Client: A tyrosine sits in a loop at the binding site of my target, a DUF2262 domain-containing protein from Brachyspira. How does my 64-residue minibinder meet it?

The target sequence: MKDKDIMDIEVYQIKSNKWQIIKEEKNIILKLLAYKLSSWADDTYLKVIINKETKLKNIIIEWNCADLVFETHKTFFKFDNELPDNLDCKASEDKKSSIIIDADYVYYNLLDYNLLIARSSLEKSKTTRIFDISKFREVVKNIN

The starting binder: NSEQEARIHIIAIALEFAEERGISDEAYQRVSDEITKRGLKVLKETGDDSKVKQIIREILEAAQ

Predicted starting complex, target first:
């Protein structure tokens, strides 16, 4: 790629490959901002919550925009160019987040792929977000 | 890395167009590898965002 054209493209990209690591008494929270094509999009996060004692994992997409329409719903997950899956989710109490039922399935896929496309139906429209998950394996290695 | 950033940019353009034009998930899946490969090639060879958008548009419209 030519440097000028790369720089023009990068002006509109918010760097979205940095996982924020939040260490709490009982949990480690790994939090990733979705890629935004424009500065107008709400901040959607992918969160991986690991209980330090039990090692149980919760995986949550915080859409942080319109409300989720249904308490139980499907969220479209597509890792890289693999066939997509529609995964069972529950809405959070505030209706802003999808809580993934099969957290282990998603967790192990996050380790193996570079890109996640997620989509769910929110109050006004379907909402699609892109996550650069390429650093997840590295992040997980460094917190253990 | 810059390659992954370029790939995400290509995919973001493709998803925006697919949503705008009502391209089905099945059609998108059929061409998703092609979009990434050809989009990256055009971007690397030309650095021209308009040509990248054009090739993505053509691939998605043909997939319908």
């Amino acid at each position: 790629m030519k440097d000028k054209d790369i720089m023009d493209i990068e002006v509109y990209q918010i760097k979205s490959n940095k996982w924020q690591i939040i260490k709490e008494e009982k949990n480690i929270i790994l939090k990733l901002l979705a890629y935004k094509l424009s500065s107008w999009a709400d901040d959607t996060y992918l969160k991986v919550i690991i209980n330090k004692e039990t090692k149980l994992k919760n995986i949550i997409i915080e859409w942080n925009c319109a409300d989720l329409v249904f308490e139980t719903h499907k969220t479209f997950f597509k890792f890289d160019n693999e066939l997509p899956d529609n995964l069972d989710c529950k809405a959070s109490e505030d209706k802003k987040s999808s809580i993934i039922i099969d957290a282990d399935y998603v967790y192990y896929n996050l380790l193996d792929y570079n890109l996640l496309i997620a989509r769910s139906s929110l109050e006004k429209s379907k909402t699609t977000r892109i996550f650069d998950i390429s650093k997840f394996r590295e992040v997980v290695k460094n917190i253990n | 890395n810059s390659e992954q950033e370029a790939r995400i940019h290509i995919i973001a353009i493709a998803l925006e167009f697919a949503e705008e034009r009502g391209i089905s998930d099945e059609a998108y899946q059929r061409v998703s590898d092609e979009i990434t490969k050809r989009g990256l090639k055009v971007l690397k060879e030309t650095g021209d965002d308009s040509k990248v958008k054009q090739i993505i548009r053509e691939i998605l419209e043909a997939a319908q």

Consultant: That is target Y35, contacted by I8, H9 and A12 of the binder's first helix. The second helix reaches target K78, N81 and R119. Every structure and outcome here is computed, and none is measured. Each variant mutates the incumbent, the best binder so far, and is judged against it.

Client: What happens with D25N+D33V+T36V?

Consultant: In helix 2, D25 forms a salt bridge with target R119, D33 hydrogen-bonds to target N81, and T36 grazes that same asparagine. The variant is predicted to be very harmful, with no reliable binding pose. Losing the charge pair may matter, but any of the three mutations could contribute.

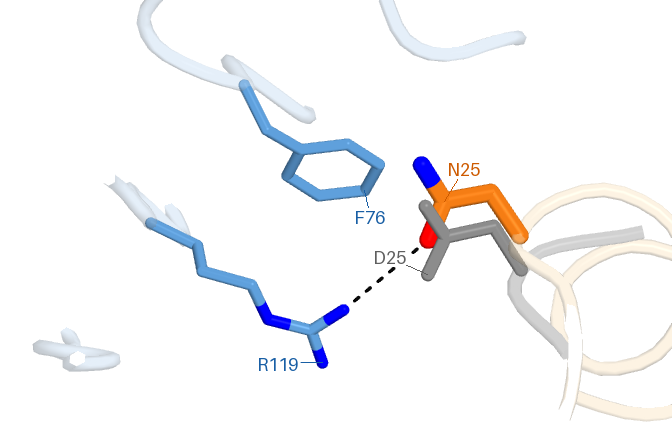
Binder D25N, with the old side chain gray, the new one orange, and target F76 and R119 blue. Throughout, dashed lines are the polar contacts of just the one model drawn; the text goes by what most predictions agree on, which may be fewer bonds.

Client: And E16K+L43T?

Consultant: E16 in helix 1 brushes target L37, while L43 in helix 2 has no consistent partner. The pair is inferior by the score. K16 reaches target I9 and the backbone of E10 and L37, but the pose shifts and binder Q29 loses its hydrogen bonds. Replacing L43 might disturb the binder's own packing.

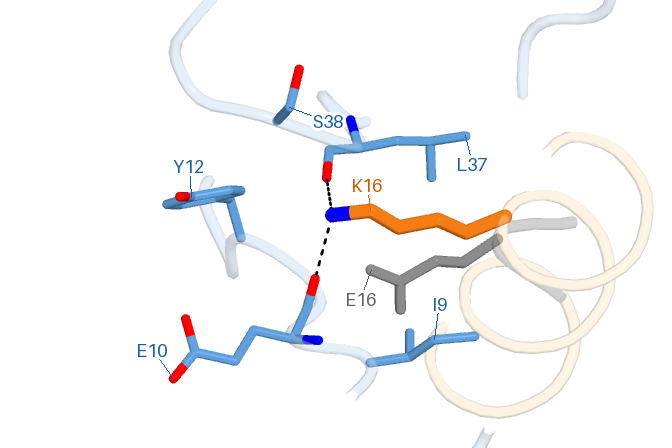
E16K near target I9, E10 and L37, with the old binder laid onto the new pose.

Client: What about I8S+Q29L?

Consultant: I8 lies against target Y35, L115 and D132. Q29, in helix 2, hydrogen-bonds to target K78 and the N81 backbone and rests on L83 and P84. The predicted effect is strongly negative, and no credible pose emerges. Giving up nonpolar bulk on one helix and hydrogen bonds on the other probably costs too much.

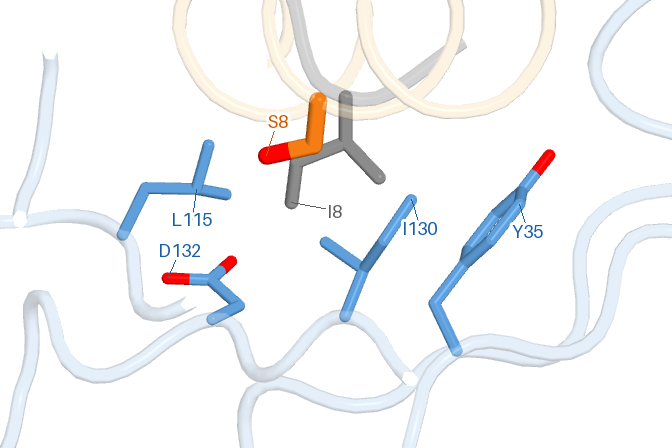
I8S laid onto the earlier pose, beside target Y35, L115 and D132.

Client: How does H9R+D33F+G47D fare?

Consultant: H9 hydrogen-bonds to target Y35 and D33 to target N81, while loop residue G47 has no regular contact. This variant is far inferior by the score. R9 only skims target V11 and Q13, F33 leans on target N81, and binder Q4 loses target D132. The lost polar contacts may explain it, though no mutation can be singled out.

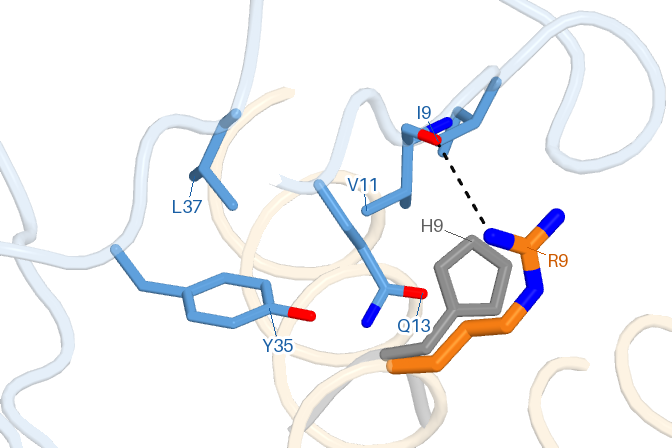
H9R with target V11, Q13 and Y35.

Client: What does Q4K+E16S+Y28F do?

Consultant: Q4, early in helix 1, hydrogen-bonds to target D132 and the N114 backbone. E16 and helix 2's Y28 lightly touch target L37 and K78, respectively. The combination is predicted to be highly deleterious, leaving the binder's placement uncertain. Q4 has the most to lose, and lysine cannot both donate and accept hydrogen bonds as glutamine can, so that mutation is a suspect.

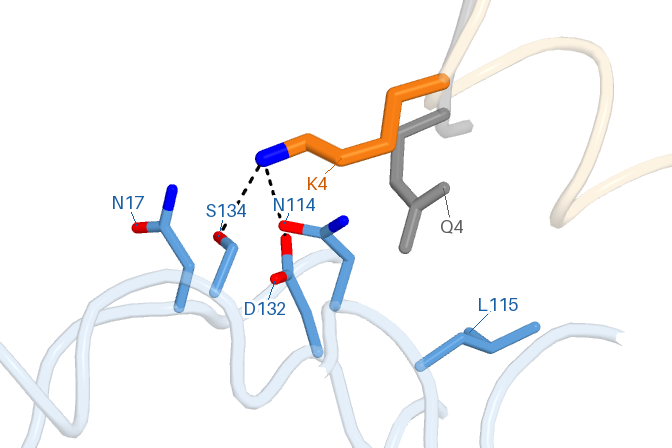
Q4K with target N114, D132 and S134.

Client: And Q4E+I8A?

Consultant: Both original residues touch target D132, with Q4 also reaching N114 and I8 reaching Y35 and L115. The predicted effect is sharply negative, without a dependable pose. Glutamate may repel the target's aspartate, and alanine may leave a gap.

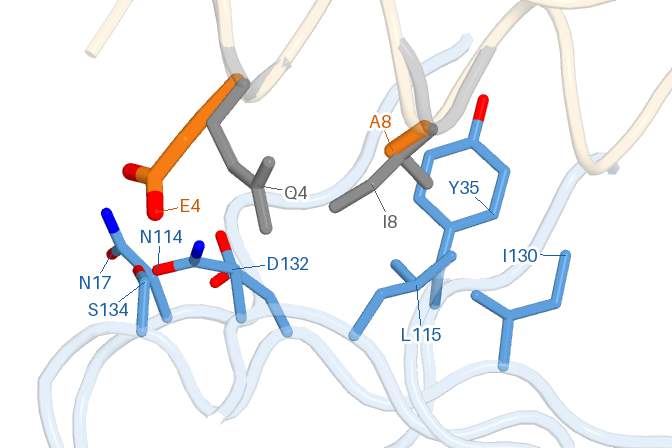
Q4E+I8A laid onto the earlier pose, near target Y35, N114, L115 and D132.

Client: What about E16K+D33K?

Consultant: E16 has only its glancing contact with target L37, and D33 its hydrogen bond to target N81. This variant is predicted to bind much more tightly and becomes the incumbent. K16 rests on target I9 and hydrogen-bonds to the backbone of E10 and L37, while K33 lies against target N81. Binder I8 gains target I130, and binder I13 gains target V11. Lysine can donate to backbone carbonyls, which may help. Still, E16K also appears in the losing pair with L43T, so it cannot take sole credit.

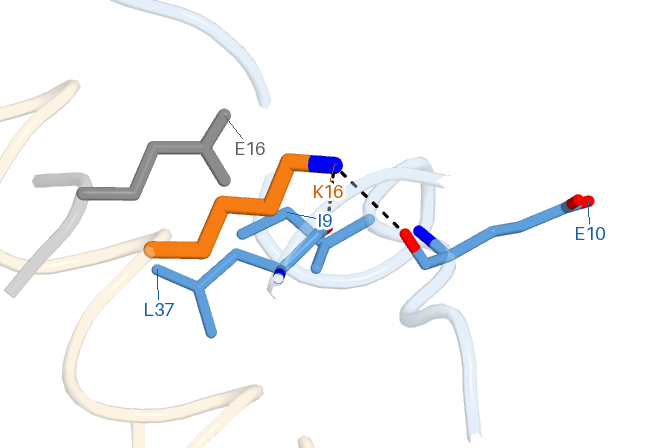
E16K with target I9, E10 and L37.

Client: From there, how does K16L+E20Q compare?

Consultant: K16 makes those backbone bonds, and E20, a turn along the helix, touches target K4. The pair is predicted to be very harmful. Both new residues contact target I9, and Q20 keeps K4. Leucine's side chain cannot hydrogen-bond, which is a plausible cause.

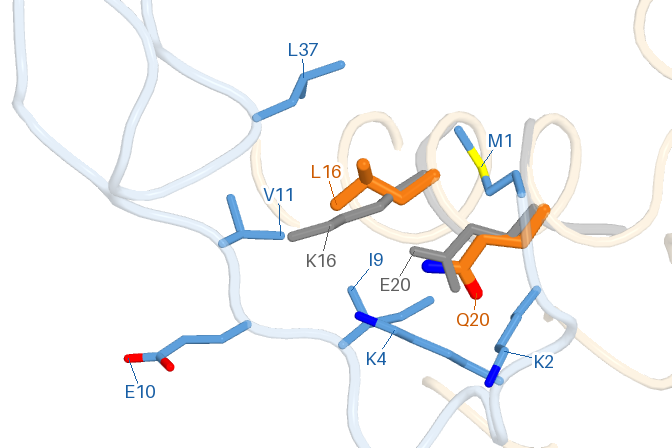
K16L+E20Q near target K4, I9, E10 and L37.

Client: And K16M+Q54V?

Consultant: K16 meets target I9, E10 and L37, and Q54 in helix 3 touches target M7. Binding is predicted to be much weaker. M16 keeps I9 and V54 keeps M7, but the lysine's backbone bonds vanish, as does binder Q29's bond to target N81. Packing alone seems a poor substitute for the charged amine.

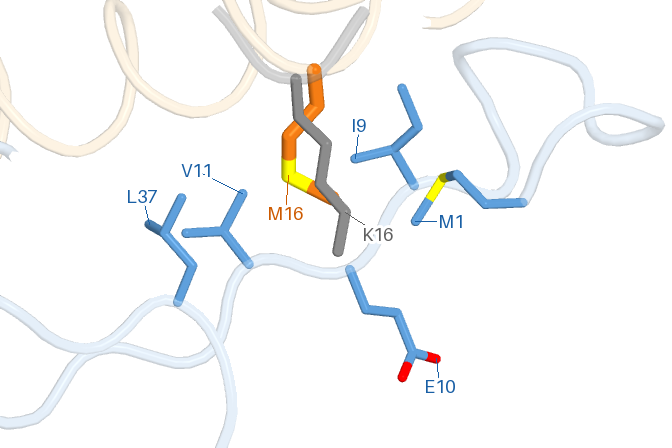
K16M with target I9, E10, V11 and L37.

Client: What about K16M+F17L?

Consultant: Next to K16 and its backbone bonds, F17 covers target I6 and I9. By the score, the variant is far inferior. The binder adopts a different pose, with M16 against target Y12, L37 and T128, and L17 without a lasting partner. Removing both amine and ring may free this part of the helix to move.

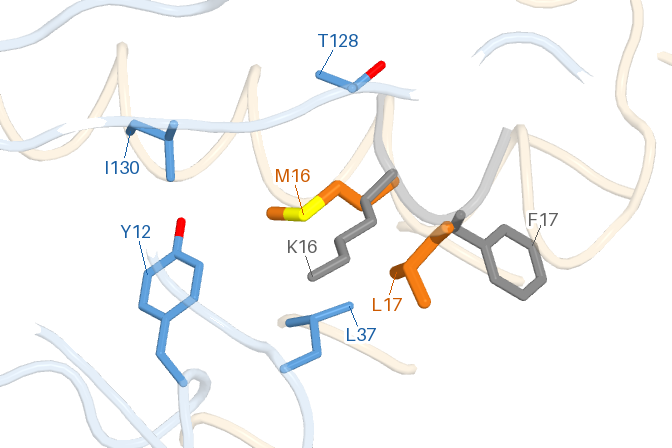
K16M+F17L near target Y12, L37 and T128, with the old binder laid onto the new pose.

Client: How does I13D+K16H do?

Consultant: I13 in helix 1 sits against target I6 and V11, and K16 bonds to the target backbone nearby. These mutations are predicted to be severely deleterious, and no trustworthy pose results. Aspartate probably suits that nonpolar patch badly, while histidine lacks lysine's reach.

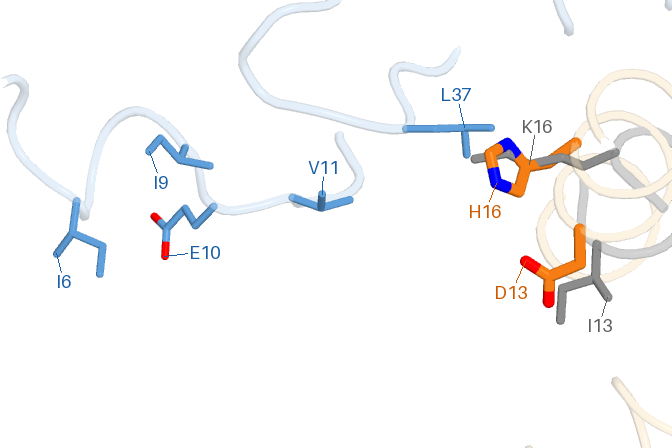
I13D+K16H with target I6, E10, V11 and L37.

Client: And I11T alone?

Consultant: I11 in helix 1 contacts target L115 and I117. The mutation is predicted to be beneficial and is carried forward. T11 keeps both partners, and binder T36 gains a hydrogen bond to target N81, although some packing disappears, including binder I8 against target I130. The smaller branched side chain may let the helices settle differently, but the local contacts don't explain the gain.

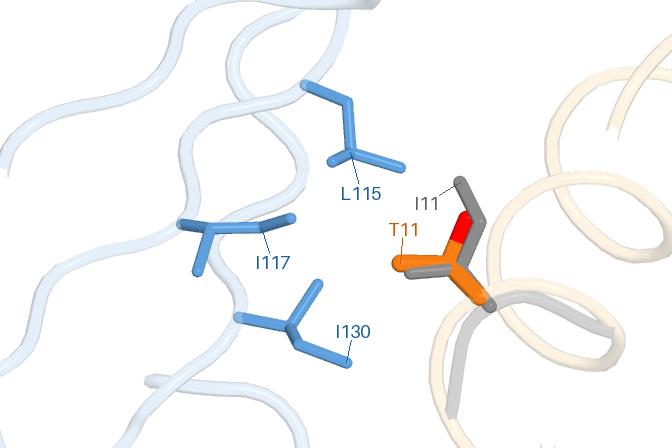
I11T with target L115, I117 and I130.

Client: What does Q29L do by itself?

Consultant: Q29 bonds to target K78 and the N81 backbone while touching L83 and P84. The predicted effect is negative. L29 lies against target K78 and P84 without the hydrogen bonds, and binder D25 and Y28 lose their packing on target F76 and K78, respectively. The amide appears to supply something that similar bulk cannot.

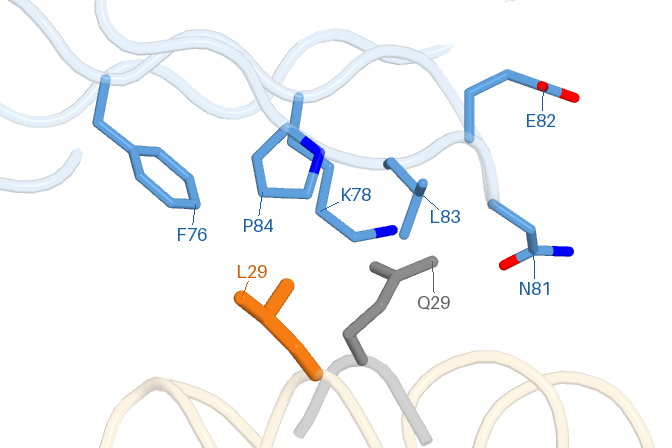
Q29L with target K78, N81, L83 and P84.

Client: And F17Y?

Consultant: F17 rests on target I6 and I9. The mutation is predicted to be roughly neutral, so the incumbent stays. Y17 retains both partners, though binder K16 stops packing against target L37. The ring probably does the work, with little added by a hydroxyl.

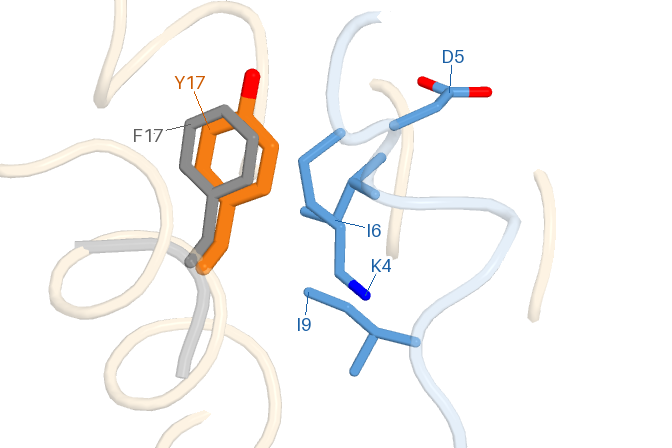
F17Y with target I6 and I9.

Client: What about A12I+A18Q+D49A?

Consultant: In the incumbent, A12 touches target V11, whereas A18 in helix 1 and D49 in helix 3 have no persistent partners. The variant is superior by the score, and all three mutations are kept. I12 reaches target E10 and Y35, Q18 hydrogen-bonds to target R119, and binder L15 gains target L37. Longer side chains may bridge gaps that alanine leaves, though their separate effects are unknown. Binder K16 loses its bond to target E10, so that bond seems dispensable here.

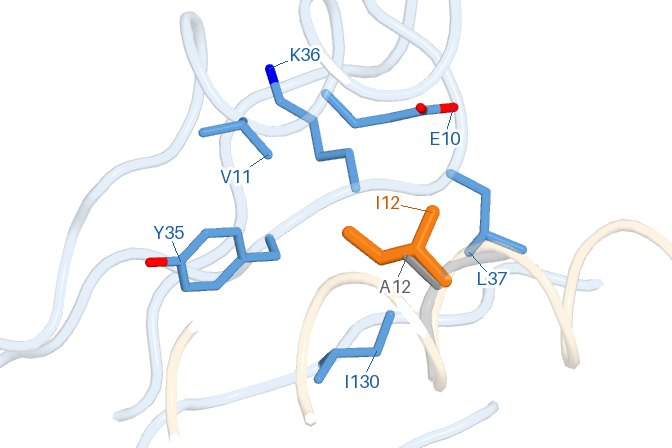
A12I with target E10, V11 and Y35.

Client: How does I8W compare?

Consultant: I8 now nestles against target Y35 and D132. Tryptophan is predicted to be very harmful, with no convincing pose. Its large rings probably don't fit the space.

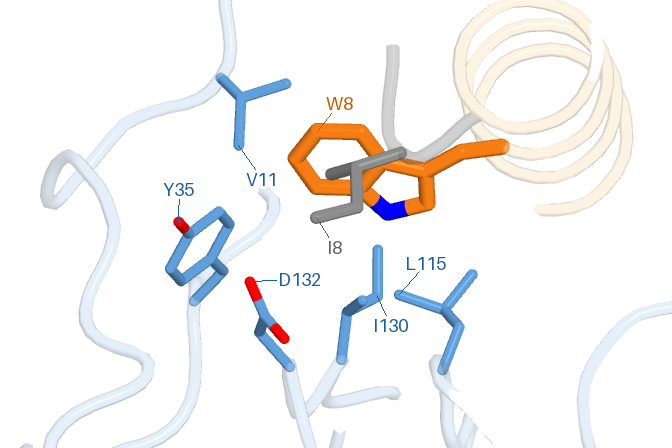
I8W with target Y35, L115 and D132.

Client: And Q4F+T11I?

Consultant: Q4 bonds to target N114 and D132 and touches S134, while T11 contacts target L115 and I117. The predicted effect is strongly negative, and the binder cannot be placed with confidence. Phenylalanine cannot make the amide's hydrogen bonds, and T11I reverses an earlier gain, so both may contribute.

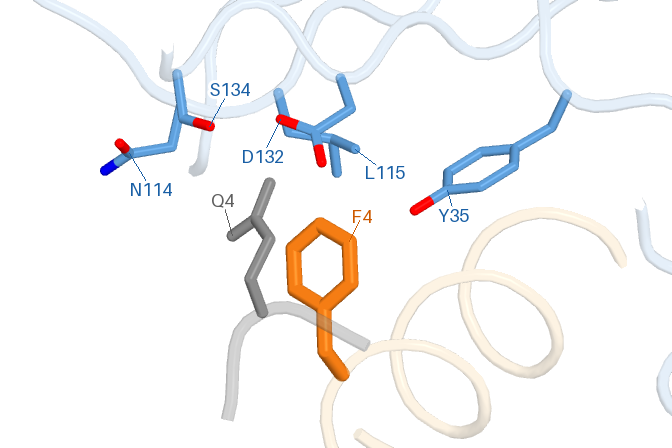
Q4F with target N114, D132 and S134.

Client: Which design is best overall?

Consultant: The one carrying I11T+A12I+E16K+A18Q+D33K+D49A. It is far superior to the start by the score, and its interface is predicted with confidence.

Its sequence: NSEQEARIHITIIALKFQEERGISDEAYQRVSKEITKRGLKVLKETGDASKVKQIIREILEAAQ

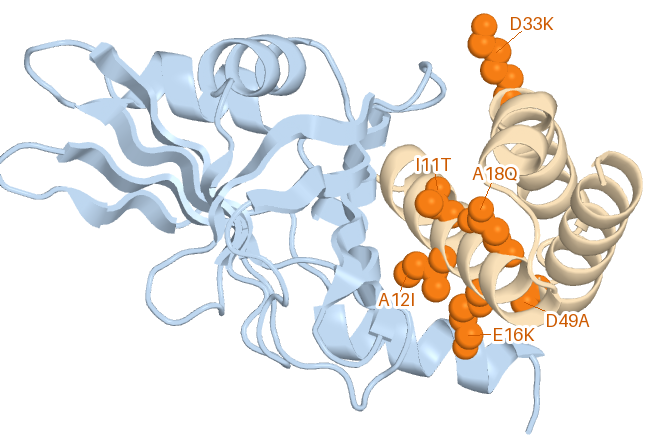
The whole final complex, with the target pale blue, the binder pale orange, and side chains that differ from the start as orange spheres.

Client: So what does this target want from a binder?

Consultant: The predictions favor a first helix with a largely nonpolar face. Binder I8 and I12 meet target Y35, binder L15 meets target L37, I117 and I130, and threonine is preferred to isoleucine at binder position 11. Polar residues flank that face, with binder Q4 bonding to target N114 and D132, and binder Q18 to target R119. Lysine at binder 16, a nonpolar residue at 13 and a ring at 17 also look favorable, mostly on evidence from combined mutations.

On helix 2, the predictions favor glutamine at 29 for target K78 and N81, and probably an acid at 25 for target R119. Binder S32, K33 and T36 gather around target N81.

They argue against tryptophan at binder position 8 and leucine at 29. With less certainty about individual causes, they also discourage shrinking I8, replacing Q4, putting an acid at 13, or trading K16 for a nonpolar side chain.